The target is a nonstructural protein, or possibly one domain of it, and the binder is an antibody Fv.

Target sequence: MKFQIYAIRDIHTGFMSPTVDQNDACAMRNFAHAVRNPSSLMNSHTADYQLFQLGTYDVDTGEIVPCVPRLVVAGSSLEV

Starting antibody: VH: EVQLQQSGPELVQPGASVKISCKTSGYDITKYYMHWVKQSHGKSLEWIGGIFAGFGEISYKQSFKDKATLTVDKSSSTAYMELNSLTSEDSAVYYCATLGLAYWGQGTLVTVSA VL: DILLTQSPAILSVSPGERVSFSCRASQSVGKNLHWFQQRINGSPRLLIEYASTLKSGIPSRFSGSGSGTDFTLTINSVESEDIADYYCQQRGSRPKTFGSGTKLEIK

In silico complex, binder last:
Amino acid sequence: MKFQIYAIRDIHTGFMSPTVDQNDACAMRNFAHAVRNPSSLMNSHTADYQLFQLGTYDVDTGEIVPCVPRLVVAGSSLEV
Amino acid sequence: EVQLQQSGPELVQPGASVKISCKTSGYDITKYYMHWVKQSHGKSLEWIGGIFAGFGEISYKQSFKDKATLTVDKSSSTAYMELNSLTSEDSAVYYCATLGLAYWGQGTLVTVSA
Amino acid sequence: DILLTQSPAILSVSPGERVSFSCRASQSVGKNLHWFQQRINGSPRLLIEYASTLKSGIPSRFSGSGSGTDFTLTINSVESEDIADYYCQQRGSRPKTFGSGTKLEIK
Repeated sequence: MKFQIYAIRDIHTGFMSPTVDQNDACAMRNFAHAVRNPSSLMNSHTADYQLFQLGTYDVDTGEIVPCVPRLVVAGSSLEV
Repeated sequence: EVQLQQSGPELVQPGASVKISCKTSGYDITKYYMHWVKQSHGKSLEWIGGIFAGFGEISYKQSFKDKATLTVDKSSSTAYMELNSLTSEDSAVYYCATLGLAYWGQGTLVTVSA
Repeated sequence: DILLTQSPAILSVSPGERVSFSCRASQSVGKNLHWFQQRINGSPRLLIEYASTLKSGIPSRFSGSGSGTDFTLTINSVESEDIADYYCQQRGSRPKTFGSGTKLEIK
């Protein structure tokens, strides 16, 4: 079973620590929650953050396969 | 190149329902909110709600929570708004808009008459 | 809900004049205040985002300023094509709200 590896990119400093999620919808929902946290710098500078997919993770074998980073959604797209 | 094409005008009786469509092209409908906005004749614009098809989030203005239902058909890239239990106060032009309200449909006139 | 009050309701000016539109919020919205133009029988058109950022394709005679509760849209030299209603909108607090509008007439 393959999960996806994601990271939030700060356009000024680079990629933050990666996380694992099942699919783009789950990752986007978690990213939206993070950028909407009023205590977070991401909330005040939402346009500086982007969600990328970096690869896959096989939960059965432990295999990590990188991909060319793919922009999933920009922080600016998530403002209600 | 981003385009939002809304369904045509509706003339309906009080108590009926109407479903307005907003067909999109030129962008990925799952990556942005689709917003809906009401404009009564001679009045300002009123935000109804928004839907983010990418993870199924829907937000309504409280006054529209029991009036409007927002959906998206991802396969046809089409957003919908259904208005129920129509009254004369619901007569208005309704707009869909996306990409941070930078792109708007042409509007759909709904007229509720007895 | 955040109330946006636009004044005056109607501005009537001659071509080439400088005109300013006022928008006042009932509580602070920071810079999350946006301006729209709506010509007769047209859809709203986004002019200015985040108080002062001019959208691509909008003539440079348009500018915006302000933060917090007091905001201004300015047309440096009004042209006949600028005949329209102008609305401010805030996105700083849910629900998103629009101002009452100011109608621009050109003599």

The target's site includes helical residues Ala25, Met28, Arg29, Ala32, Arg36 and Ser76 to Leu78, strand residues Val72 and Val73, and a loop ending in Glu79 and Val80. Antibody residues are labelled heavy-chain or light-chain and numbered sequentially along each chain; unlabelled residues are the target's. Every structure and binding outcome here is computed, not measured. Each step is compared with the running best, initially the starting antibody.

## Step 1

What do heavy-chain F52D and F55L do in CDR-H2?

Prediction: the variant binds much more weakly and cannot be placed reliably. In the running best, heavy-chain Phe52 rests against Met28 and Leu78, and heavy-chain Phe55 covers Ala25, Met28, Arg29 and Ala32. A charge and a smaller side chain probably suit this largely nonpolar patch poorly.

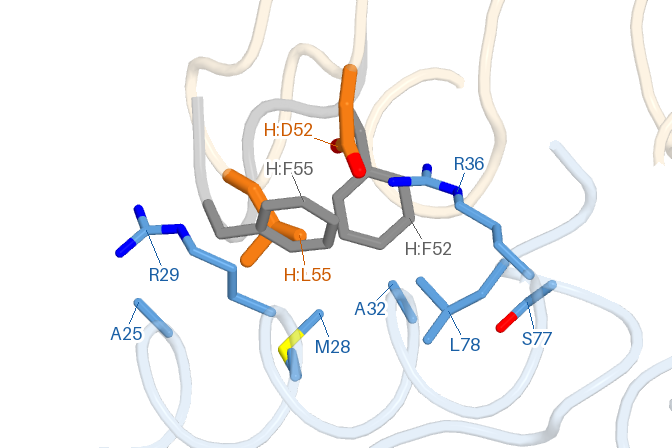
Heavy-chain F52D and F55L near Met28, Arg29 and Leu78, with old side chains gray, new ones orange and target residues blue. Here and below, any dashes link polar atoms that lie close in one sampled model; a bond that most other predictions lack is treated as absent in the text.

## Step 2

How about heavy-chain Y32N and G100K?

Prediction: this design binds more tightly, and both mutations carry forward. Heavy-chain Asn32 only grazes Ser77, where the tyrosine rested. In CDR-H3, heavy-chain Lys100 forms a salt bridge with Glu79 where glycine had no steady contact, a plausible source of the gain.

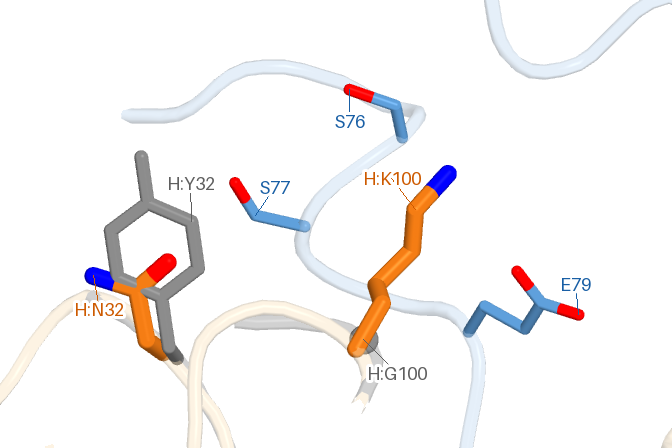
Heavy-chain Y32N and G100K near Ser76, Ser77 and Glu79.

## Step 3

What follows from heavy-chain K31S with light-chain R91G?

Prediction: binding tightens, making this the running best. In CDR-H1, heavy-chain Ser31 keeps the lysine's hydrogen bond to the Val72 backbone, leans on Val73 instead of Val72, and removes a positive charge near Arg70, probably easing repulsion. Light-chain position 91 has no steady contact either way. Heavy-chain Asn32 gains a hydrogen bond to Ser77, while heavy-chain Lys100 loses its salt bridge.

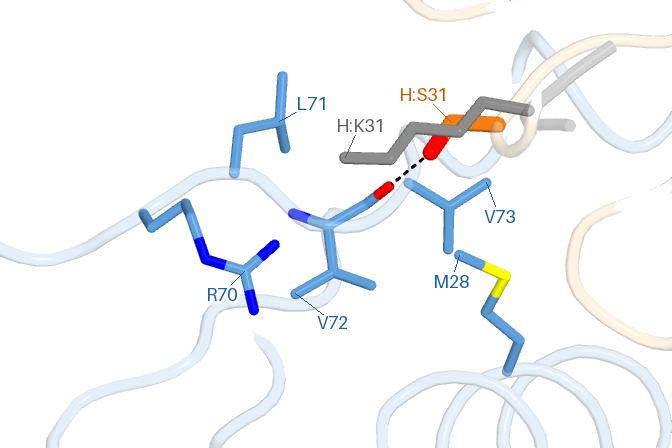
Heavy-chain K31S near Arg70, Val72 and Val73.

## Step 4

Suppose we make heavy-chain Y33W and light-chain R94L?

Prediction: the pair binds more tightly and is kept. Heavy-chain Trp33 trades the tyrosine's hydrogen bond to Arg36 for bonds to the Leu78 and Glu79 backbone, and lies against Glu79 and Val80. Light-chain Leu94 meets Val80 as the arginine did, perhaps as a better nonpolar match. Heavy-chain Lys100 also gains a hydrogen bond to the Ser76 backbone.

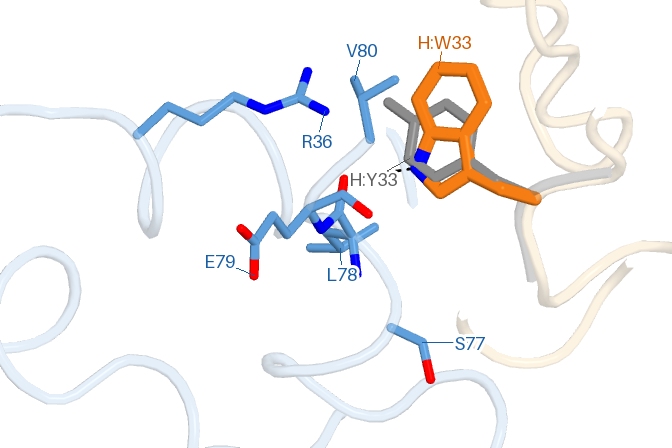
Heavy-chain Y33W near Arg36, Leu78, Glu79 and Val80.

## Step 5

What happens with heavy-chain S31K and light-chain K96F?

Prediction: much weaker binding, so both are discarded. Heavy-chain Lys31 again sits near the like-charged Arg70. Light-chain Phe96 still touches Val80 but cannot make the lysine's hydrogen bond to its backbone. The pose shifts, and heavy-chain Trp47 loses Val80. Either mutation could contribute.

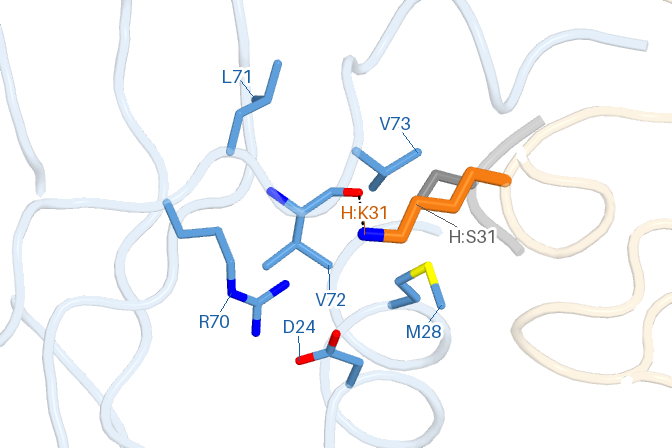
Heavy-chain S31K near Arg70 and Val72.

## Step 6

How do light-chain Y50W and L94F fare?

Prediction: the antibody binds more weakly, and the running best stands. Light-chain Tyr50 hydrogen-bonds to Glu79, whereas tryptophan finds no steady contact. Light-chain Phe94 only brushes Val80, which leucine sat against. Heavy-chain Trp33 and light-chain Asn32 also lose hydrogen bonds to Glu79, suggesting the larger rings fit poorly here.

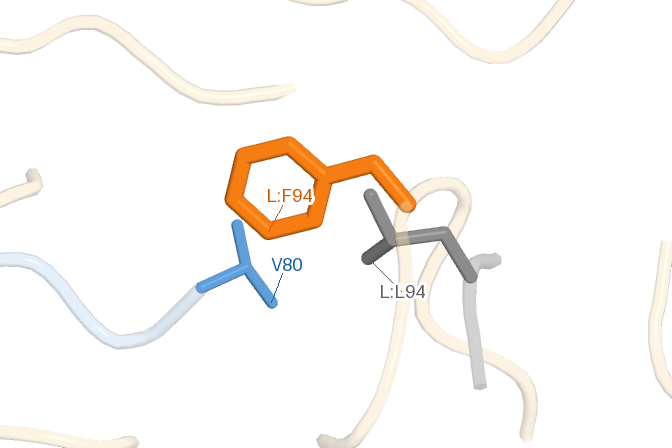
Light-chain L94F beside Val80.

## Step 7

And heavy-chain F55D with E57Y?

Prediction: binding is far weaker, and neither is kept. Heavy-chain Asp55 takes over the salt bridge to Arg36 from heavy-chain Glu57, whose replacement tyrosine simply leans on that arginine. The phenylalanine's contacts with Met28, Arg29, Ala32 and Leu78 vanish. A relocated charge pair apparently cannot replace that coverage.

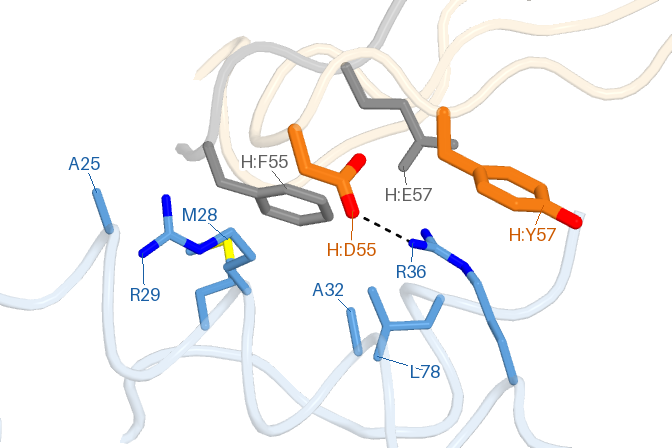
Heavy-chain F55D and E57Y near Met28, Ala32 and Arg36.

## Step 8

What about heavy-chain G54V with light-chain Y50K?

Prediction: this variant binds much more weakly and is dropped. Heavy-chain Val54 presses against Ala25 and Met28, which glycine only skims, but heavy-chain Ser31 loses Val72 and Val73, perhaps through crowding. Light-chain Lys50 gives up the tyrosine's hydrogen bond to Glu79 and, despite its opposite charge, forms no salt bridge.

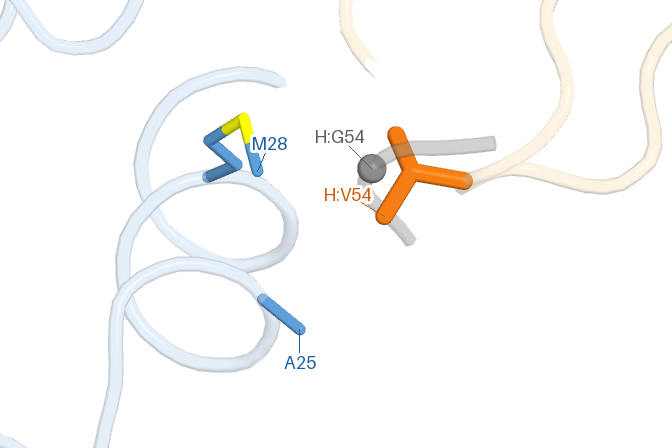
Heavy-chain G54V beside Ala25 and Met28.

## Step 9

Where do heavy-chain W33F and K100R lead?

Prediction: binding is about the same, so the running best stays. Heavy-chain Phe33 lies along Leu78 to Val80 without the tryptophan's backbone hydrogen bonds. Heavy-chain Arg100 hydrogen-bonds to Ser76, whose backbone the lysine engaged. Ring contact may matter more than those lost bonds, unless the arginine compensates.

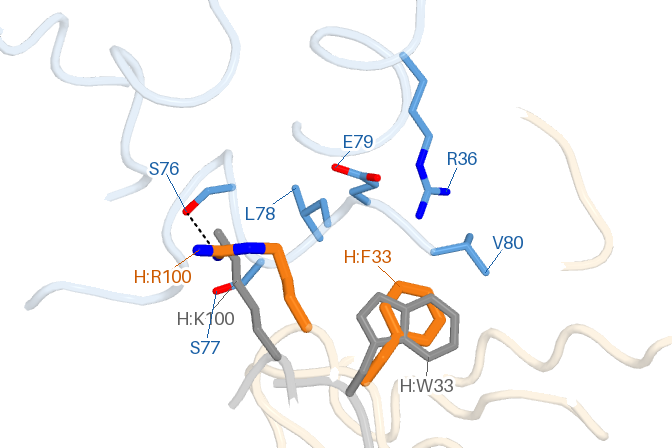
Heavy-chain W33F and K100R near Ser76 and Leu78 to Val80.

## Step 10

What do heavy-chain I29F and T30S do in CDR-H1?

Prediction: the design binds more tightly and becomes the running best. Direct contacts do not explain it: before and after, heavy-chain position 29 has no steady partner and position 30 only grazes Met28. The loop may settle differently, since heavy-chain Phe52 regains Met28 and heavy-chain Ser59 meets Val80, though heavy-chain Phe55 loses Leu78.

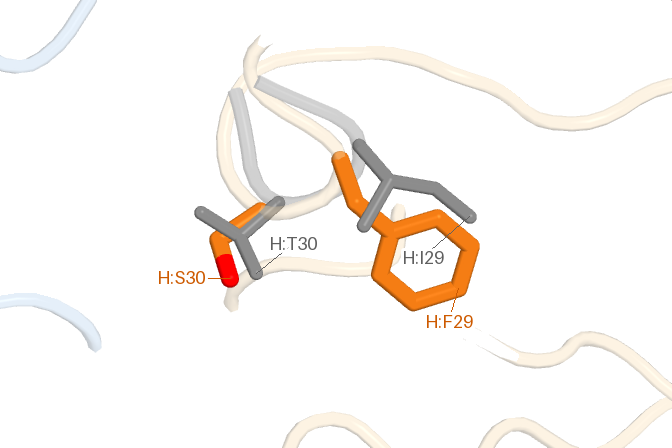
Heavy-chain I29F and T30S, with no target residue near enough to draw.

## Step 11

How does the antibody take heavy-chain S59V and light-chain N32K?

Prediction: binding is essentially unchanged, and neither is adopted. Light-chain Lys32 turns the asparagine's faint contact with Glu79 into a salt bridge, while heavy-chain Val59 touches Val80 less than serine did. The effects may cancel, or both may be small.

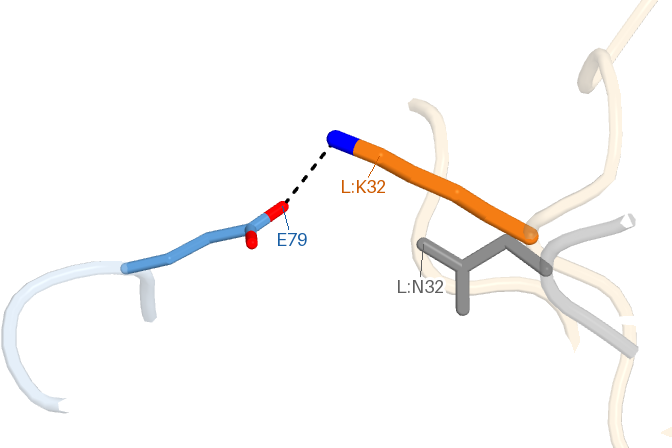
Light-chain N32K beside Glu79.

## Step 12

What if we try heavy-chain G54P and F55Y?

Prediction: much weaker binding, and the pair is set aside. Heavy-chain Pro54 sits against Met28, which glycine only brushed. Heavy-chain Tyr55 keeps Met28 and Arg29 but loses Ala25 and Ala32, and heavy-chain Ser31 lets go of the strand. Proline's rigid backbone or the added hydroxyl may displace the loop.

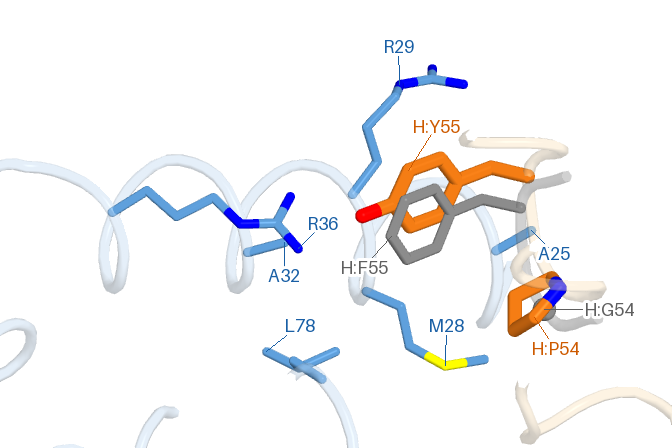
Heavy-chain G54P and F55Y near Ala25, Met28, Arg29 and Ala32.

## Step 13

And heavy-chain G54E with F55L?

Prediction: the variant binds more weakly and is not retained. Heavy-chain Glu54 makes fuller contact with Ala25 and Met28 than glycine, but brings a charge to nonpolar neighbours. Heavy-chain Leu55 reaches Met28 and Arg29 yet misses both alanines, so it probably covers too little of the helix.

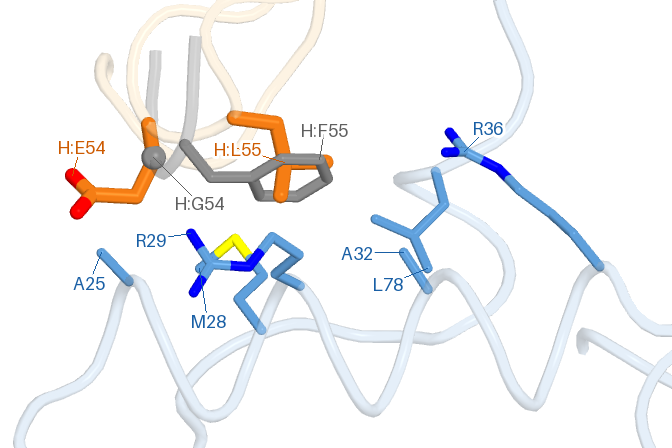
Heavy-chain G54E and F55L near Ala25, Met28, Arg29 and Ala32.

## Step 14

What comes of heavy-chain D28K and S31A?

Prediction: binding holds roughly level, leaving the running best in place. Heavy-chain Ala31 keeps Val73 but loses the hydrogen bond to the Val72 backbone. Heavy-chain Lys28 bonds to the Leu71 backbone, where aspartate merely skimmed Val72. One hold on the strand may substitute for another.

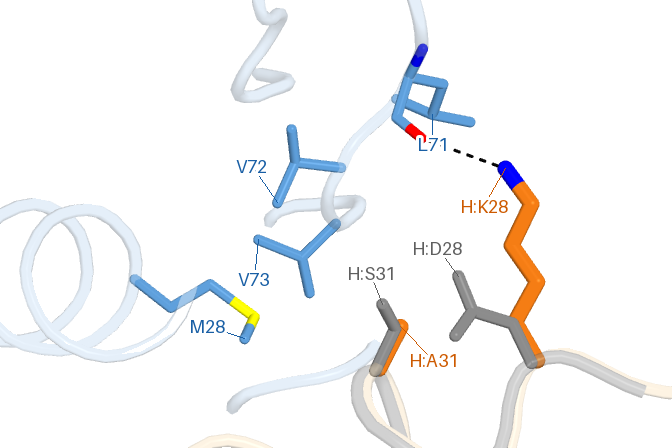
Heavy-chain D28K and S31A near Leu71, Val72 and Val73.

## Step 15

How do heavy-chain N32Y and F55D turn out?

Prediction: binding is far weaker, with no dependable pose, and both are dropped. Heavy-chain Asn32 only grazed Ser77, and the starting antibody accommodated tyrosine there. Suspicion therefore falls mainly on swapping the helix-covering ring of heavy-chain Phe55 for a charge.

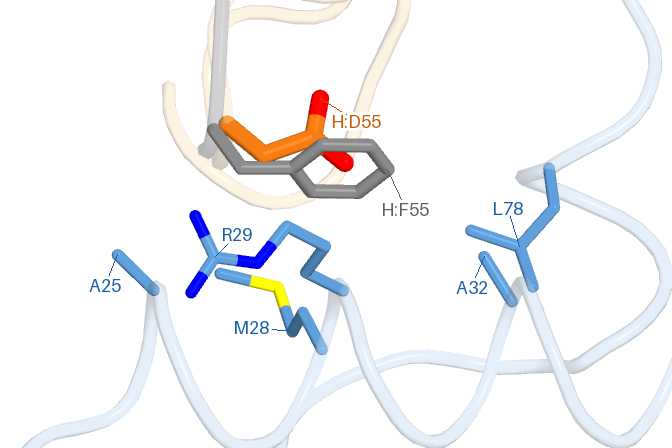
Heavy-chain F55D, laid onto the earlier design's pose, near Ala25, Met28, Arg29 and Ala32.

## Step 16

What do heavy-chain S31T and G54A bring?

Prediction: weaker binding, so the running best remains. Heavy-chain Thr31 keeps Val73 and adds Met28 but loses the Val72 hydrogen bond. Heavy-chain Ala54 also leans on Met28, more than glycine did. Meanwhile heavy-chain Phe52 loses Met28 and heavy-chain Phe55 loses Ala25 and Ala32, as though the added methyl groups push the rings away.

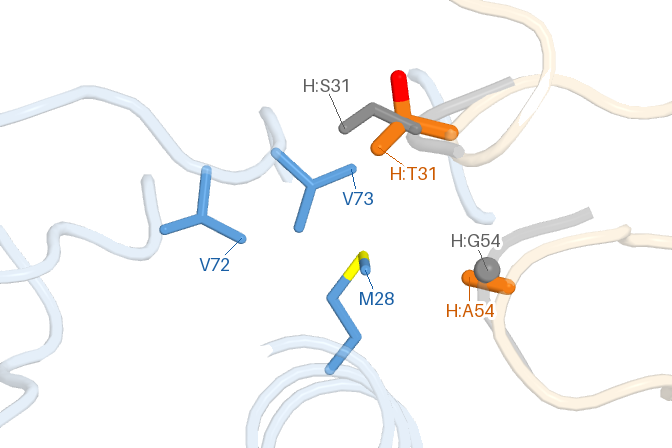
Heavy-chain S31T and G54A near Met28, Val72 and Val73.

## Step 17

Suppose we make heavy-chain D28E and F52Y?

Prediction: the antibody binds much more weakly and has no trustworthy placement, so neither stays. Heavy-chain Asp28 had only a marginal contact with Val72. The likelier cause is a hydroxyl added where heavy-chain Phe52 meets the nonpolar Met28 and Leu78, though that is untested alone.

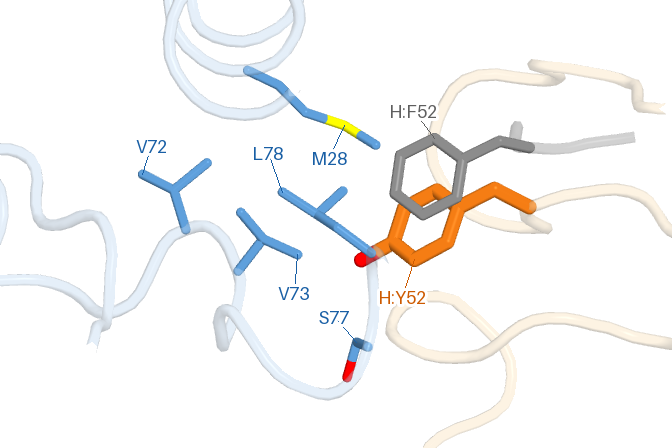
Heavy-chain F52Y near Met28 and Leu78.

## Step 18

What happens with heavy-chain H35Q and F52T?

Prediction: far weaker binding, without a reliable pose, and the running best is unchanged. Heavy-chain His35 lay against Val80, and heavy-chain Phe52 against Met28 and Leu78. Replacing both rings with polar side chains probably removes support from both patches.

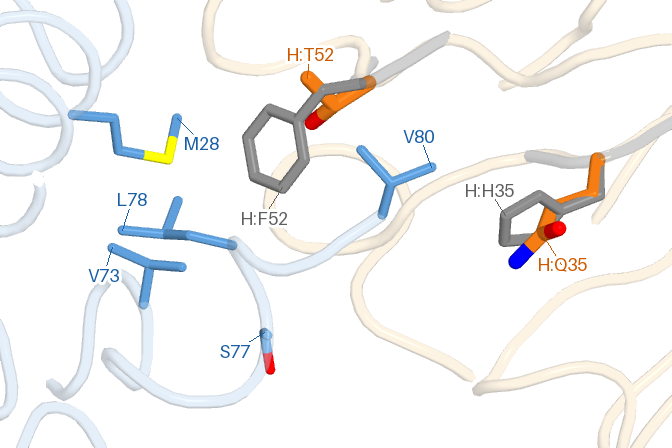
Heavy-chain H35Q and F52T, laid onto the earlier design's pose, near Met28, Leu78 and Val80.

## The resulting design

The overall best comes from step 10 and carries heavy-chain I29F, T30S, K31S, Y32N, Y33W and G100K with light-chain R91G and R94L. It is predicted to bind much more tightly than the start, through a confidently modelled interface.

Final antibody: VH: EVQLQQSGPELVQPGASVKISCKTSGYDFSSNWMHWVKQSHGKSLEWIGGIFAGFGEISYKQSFKDKATLTVDKSSSTAYMELNSLTSEDSAVYYCATLKLAYWGQGTLVTVSA VL: DILLTQSPAILSVSPGERVSFSCRASQSVGKNLHWFQQRINGSPRLLIEYASTLKSGIPSRFSGSGSGTDFTLTINSVESEDIADYYCQQGGSLPKTFGSGTKLEIK

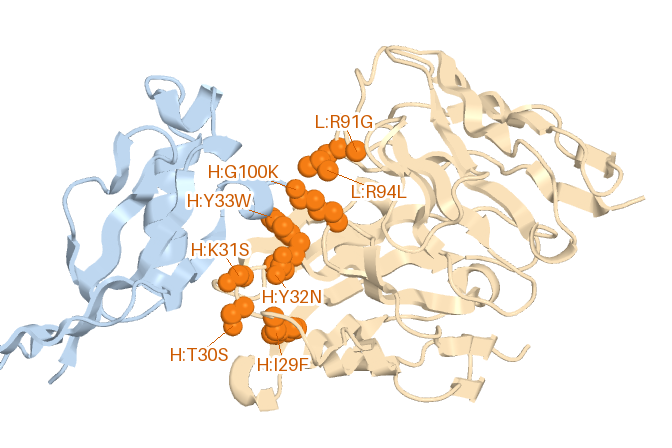
The final complex, with the target pale blue, the antibody pale orange and side chains that differ from the start as orange spheres.

## What the target wants

Mutations came in pairs, so preferences at single positions are inferences. The predictions favor phenylalanine at heavy-chain 52 and 55 over Met28, Leu78 and the neighbouring helix face, with glycine at heavy-chain 54 and heavy-chain Glu57 paired with Arg36. They favor a small, uncharged residue at heavy-chain 31 against Val72 and Val73, and tryptophan or phenylalanine at heavy-chain 33 along Leu78 to Val80. Around Val80 they favor heavy-chain His35, Trp47 and Ser59, light-chain Leu94, and light-chain Lys96 bonding to the backbone.

They disfavor smaller or more polar replacements for the CDR-H2 phenylalanines, any of the side chains tried at heavy-chain 54, lysine at heavy-chain 31 near Arg70, and replacing light-chain Tyr50 or Lys96. A new salt bridge does not by itself ensure tighter predicted binding.